Interviewer: A lysine sits on a loop of our target, a transmembrane protein from the Bacteria candidate phyla, and the starting nanobody surrounds it with tryptophan and aspartate side chains. Both chains are numbered sequentially, without antibody numbering.

The target is: MSDTTDDPGIAQRLERLERSERRWRRLAACGVLGVAAVALMGQKPASRVVEAERFVLRDAAGHARAELMVEGEQSVALRFKDADSMPRLTLGVENGAALLVLNERGGRLRAGLVALPHGAPGLTFYGTNGKPRAEFNLTREGTPALTFSDRDGFETWKTTGR

The starting nanobody is: QVQLQESGGGLVQAGGSLRLSCTYSGQISLILQMGWFRQAPGKERETVATIWFSDGDTQYADAVKGRFTISRDNAKDTVYLEMNSLKPEDTAVYYCASRNKFFASRGFENWGQGTQVTVSS

How do they meet?

Designer: That lysine is the target's K131, which faces the binder's CDR2. CDR3 lies across the neighbouring strands, and CDR1 reaches toward the target's N95. Every structure and binding effect here comes from computation, not measurement.

Interviewer: Would F103A, in CDR3, tighten or loosen the predicted grip on the target?

Designer: Loosen it, by prediction. The binder's F103 covers a nonpolar patch formed by the target's L116, A120, P121 and G122, whereas alanine only grazes L116. The binder shifts, making some new contacts but losing backbone hydrogen bonds to the target's T124 and E135. The ring probably both buries the patch and holds the loop in place. We keep the starting design.

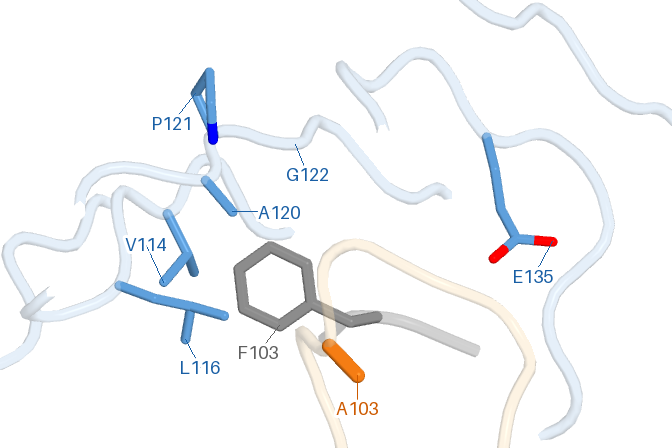
F103A beside the target's L116, A120, P121 and G122, with the old side chain gray, the new one orange and target residues blue. Dashes in these pictures mark polar contacts in a single prediction; the text follows the consensus of the predictions, so the two can differ.

Interviewer: Would a mutant with L30F and R106Y be expected to bind better or worse than the start?

Designer: Better, the model says. In CDR1, L30 has no steady contact, while phenylalanine reaches the target's A97. In CDR3, R106 puts a positive charge near the target's R140. Tyrosine removes that likely repulsion, rests against T139 and R140, and hydrogen-bonds to the backbone of L138. This mutant alone cannot divide the credit, and both mutations go into the current lead.

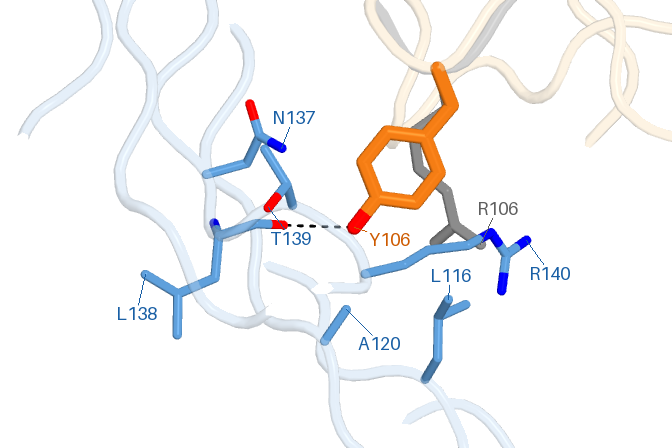
R106Y with the target's L138, T139 and R140.

Interviewer: Is F102Y with A104I a neutral change for binding?

Designer: No, it's predicted to be detrimental. The binder's F102 sits against the target's V101, G112 and V114. Tyrosine keeps the valines and the backbone hydrogen bond to T124, but loses G112. Isoleucine at 104 adds side-chain contact with the target's E135, while the binder's S105 loses touch with T147. The hydroxyl may suit that greasy spot poorly, or the isoleucine may crowd the loop. Neither is kept.

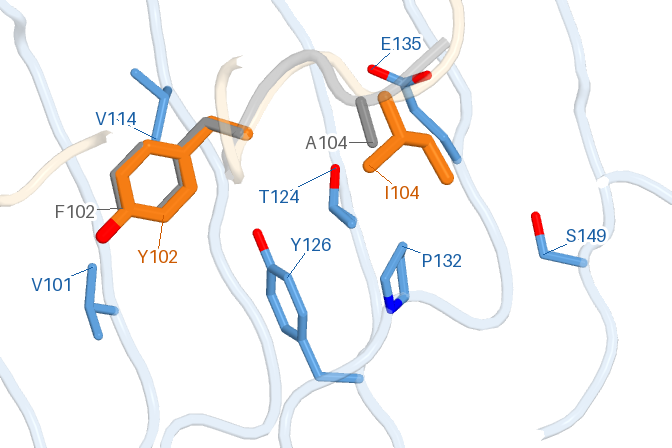
F102Y and A104I among the target's V101, V114, T124, P132 and E135.

Interviewer: Is the mutant with W52E, in CDR2, predicted to bind weaker than the current lead, or stronger?

Designer: Weaker, most likely, as modelled. Tryptophan spans the target's K131, P132 and G153, and glutamate touches only K131, with no salt bridge in the model. The binder's D55 and D57 already pair with that lysine, so a broad ring seems more useful here than another acid. W52 stays.

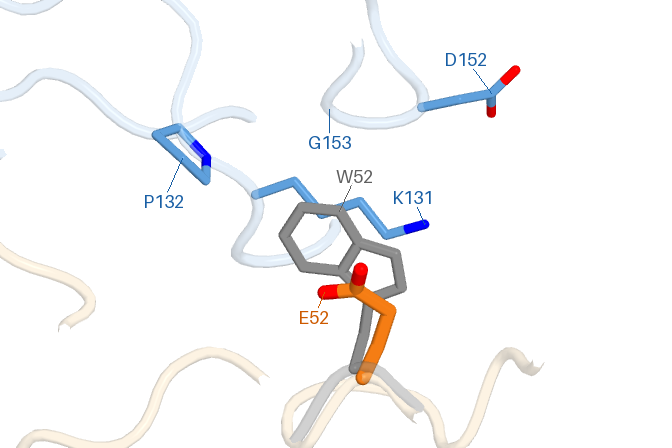
W52E near the target's K131, P132 and G153.

Interviewer: Should A104P be considered a gain-of-binding mutation?

Designer: Yes, it's predicted to gain binding. Alanine touches the target's P132 and makes a backbone hydrogen bond to E135. Proline has no amide hydrogen to donate and gives up that bond, and the binder's S105 loses contact with T147. But the ring nestles against T124, P132 and E135. That fit, perhaps with a stiffer CDR3, seems to outweigh the losses. A104P joins the current lead.

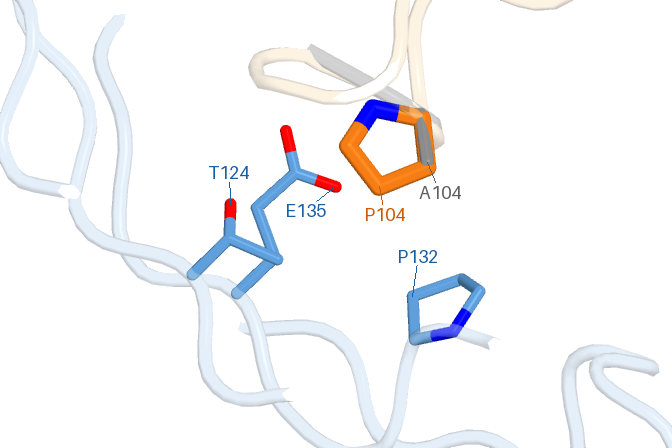
A104P with the target's T124, P132 and E135.

Interviewer: Would L32F together with F102L tighten or loosen the modelled grip?

Designer: Loosen it a great deal, in the prediction. Position 32, in CDR1, touches the target's P132 either way. Leucine at 102 keeps only V114, losing V101, G112 and the backbone bond to T124. The binder's F103 also leaves N137, and its D57 comes near the target's like-charged D152. The contacts point toward the lost ring at 102, though L32F may share the blame. Both are dropped.

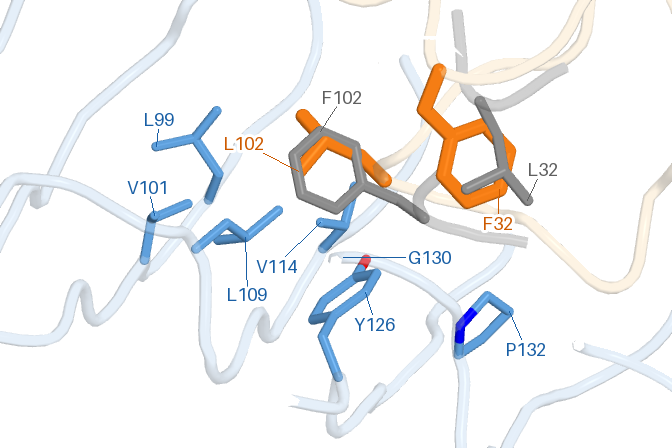
F102L and L32F with the target's V101, V114 and P132.

Interviewer: Is the Y106L mutant predicted to bind better or worse than the current lead?

Designer: Worse, as modelled. Leucine merely brushes the target's N137, giving up tyrosine's hydrogen bond to L138 and its contact with T139 and R140. Leucine is uncharged too, so tyrosine apparently does more than avoid repulsion. Y106 stays.

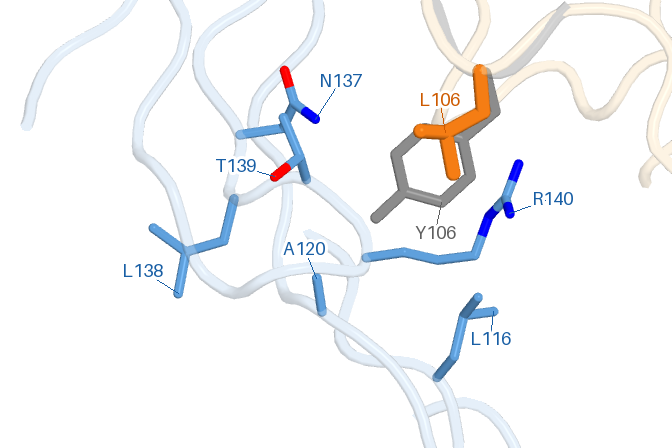
Y106L near the target's N137, L138, T139 and R140.

Interviewer: Is S29L, in CDR1, neutral?

Designer: Yes, it's expected to be. Serine hardly reaches the target's N95, and leucine finds no steady partner. The binder's K101 gains some contact with the target's Y126, to no evident effect. A greasier side chain presumably offers little with nothing to bury it against, so we keep serine.

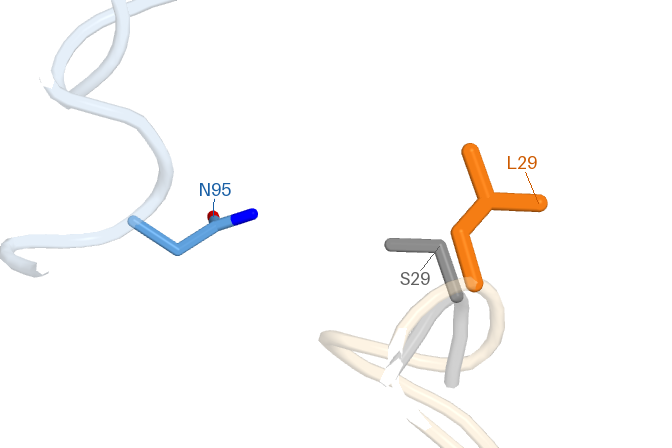
S29L and the target's N95.

Interviewer: Would a mutant with K101F and P104A be expected to bind weaker or stronger?

Designer: Much weaker, by prediction. Phenylalanine at 101 keeps the backbone hydrogen bond to the target's Y126 and adds contact with L109 and Y126. Alanine at 104, though, touches only P132, giving up T124 and E135. Undoing the proline probably costs something, but the contacts don't explain so large a drop, and K101F's share is unknown. The current lead stands.

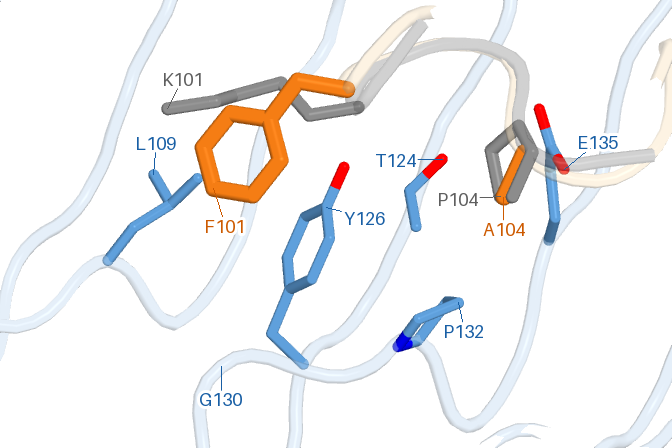
K101F and P104A with the target's L109, T124, Y126, P132 and E135.

Interviewer: Should L32I count as a gain of binding?

Designer: No, predicted binding is about the same. Leucine touches the target's P132, and isoleucine touches Y126 instead. The binder's Q59 gains a hydrogen bond to the backbone of the target's D152, while its D57 leans on K131 but also nears D152's negative charge. These changes may roughly cancel. L32 stays.

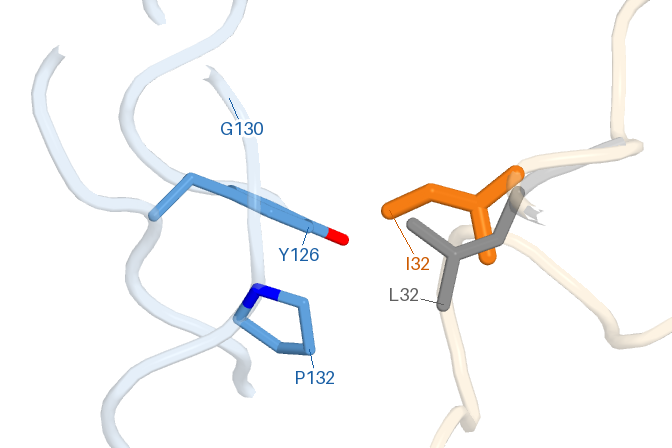
L32I with the target's Y126, G130 and P132.

Interviewer: Would Q27L, in CDR1, tighten or loosen the predicted grip?

Designer: Neither, likely. Glutamine lies against the target's N95 and hydrogen-bonds to its backbone, and leucine keeps the contact without the bond. At the edge of the site, where water can compete, such a bond may be worth little. We keep Q27.

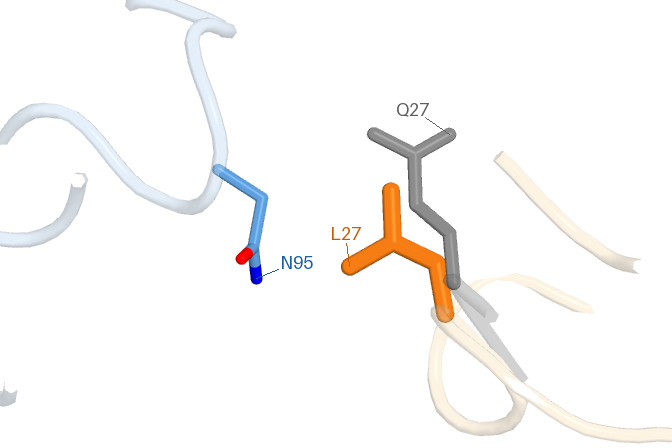
Q27L beside the target's N95.

Interviewer: Would the Y106D mutant be expected to bind better or worse?

Designer: Worse, the model says. An acid could in principle pair with the target's R140, but the short aspartate scarcely reaches it. Tyrosine's contacts with L138 and T139 disappear, and the binder's F103 loses N137. Opposite charge seems a poor substitute for reach and surface, so tyrosine remains.

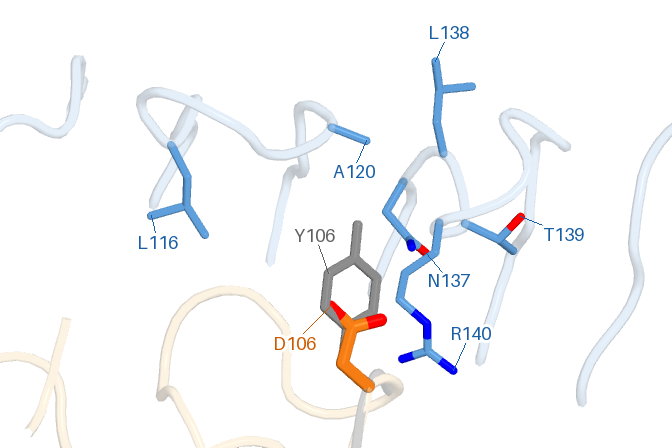
Y106D near the target's L138, T139 and R140.

Interviewer: Is S54Y, in CDR2, a neutral change?

Designer: No, it's computed to be detrimental. Serine hydrogen-bonds to the backbone of the target's N129 and touches G130. Tyrosine touches both and hydrogen-bonds to the target's R108, but the N129 bond goes. The binder's D55 also loses its salt bridge with K131, and its Q59 leaves F154. The bulky ring probably disturbs how CDR2 sits, and we keep serine.

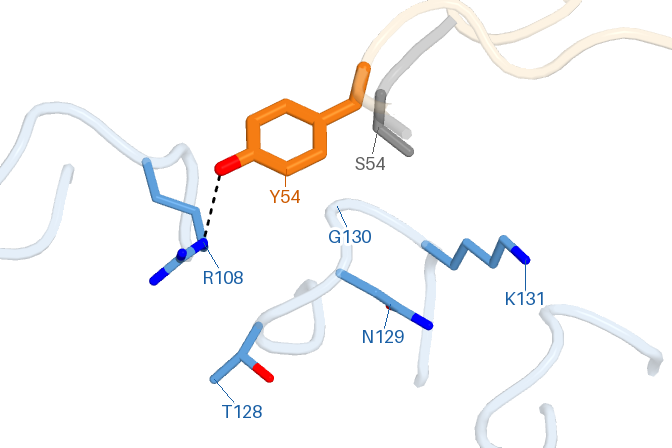
S54Y with the target's R108, N129, G130 and K131.

Interviewer: Is a mutant with D55E and P104T predicted to bind weaker or stronger?

Designer: Weaker, most likely, going by the prediction. Glutamate keeps the charge at 55, yet rests against the target's N129 instead of pairing with K131. Threonine at 104 hydrogen-bonds to E135 through backbone and side chain but loses T124, and the binder's F103 slips off A120 and N137. Either mutation could be responsible, and neither is carried forward.

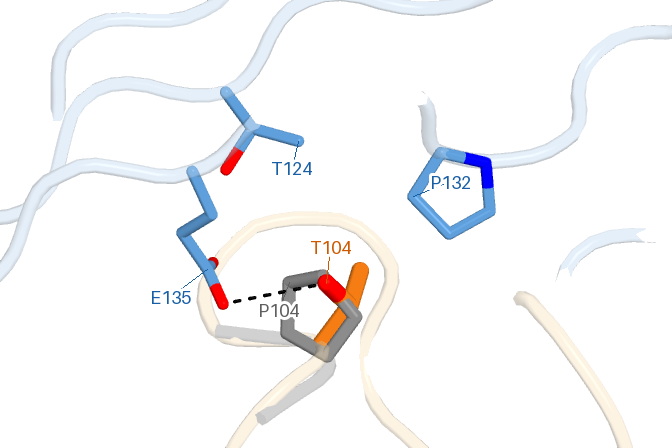
P104T with the target's T124, P132 and E135.

Interviewer: Should the reversion F30L be considered a gain of binding?

Designer: No, it's predicted to be neutral. Leucine gives up the contact with the target's A97, and the binder's Q27 loses its hydrogen bond to N95, while its K101 gains contact with Y126. Since that makes little difference, the earlier gain from L30F with R106Y probably came mostly from the tyrosine. The current lead keeps F30.

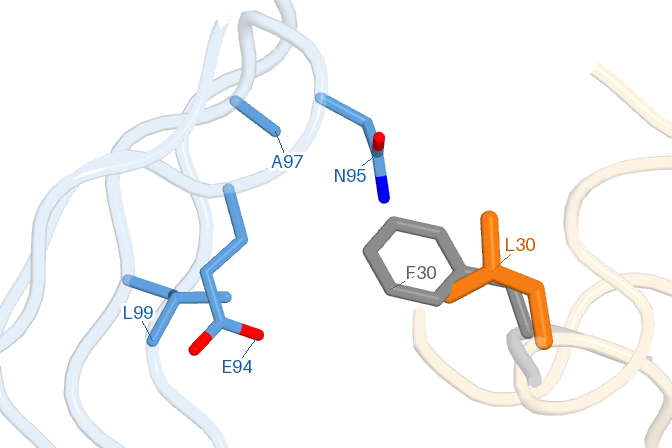
F30L near the target's N95 and A97.

Interviewer: Which design is best overall?

Designer: The one with L30F, A104P and R106Y. It is predicted to bind far better than the start, and its modelled interface is confident.

Its sequence is: QVQLQESGGGLVQAGGSLRLSCTYSGQISFILQMGWFRQAPGKERETVATIWFSDGDTQYADAVKGRFTISRDNAKDTVYLEMNSLKPEDTAVYYCASRNKFFPSYGFENWGQGTQVTVSS

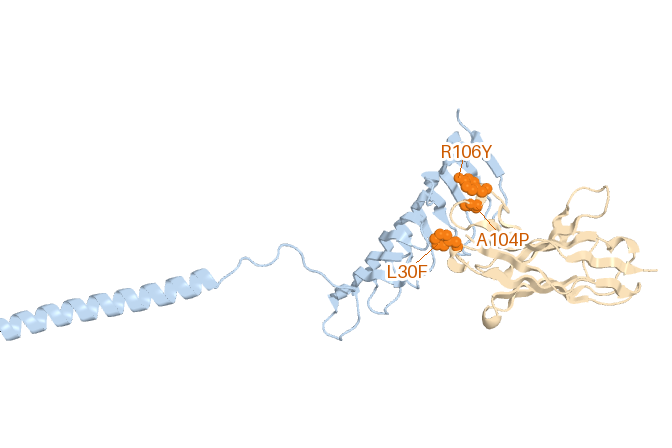
The final complex, with the target pale blue, the binder pale orange and side chains that differ from the start as orange spheres.

Interviewer: So what does this target want from a binder?

Designer: The predictions favor a CDR3 that fits closely across the strands. That means phenylalanine at 103 over the target's L116 patch, probably phenylalanine at 102 against V101 and V114, proline at 104 between T124, P132 and E135, and tyrosine at 106 along L138 to R140. The binder's S105 and E109 add polar links to E135 and R140, though neither is varied here.

In CDR2, they favor a broad ring at 52, a small polar residue at 54, and probably the aspartates that pair with the target's K131. CDR1 looks more forgiving, with the single mutations at 27, 29, 30 and 32 changing little.

They argue against shrinking the aromatic side chains of CDR2 and CDR3, adding bulk at 54 and, probably, placing positive charge beside the target's R140. Nor do they reward swapping a well-fitted ring for an acid just because a positive target residue lies nearby.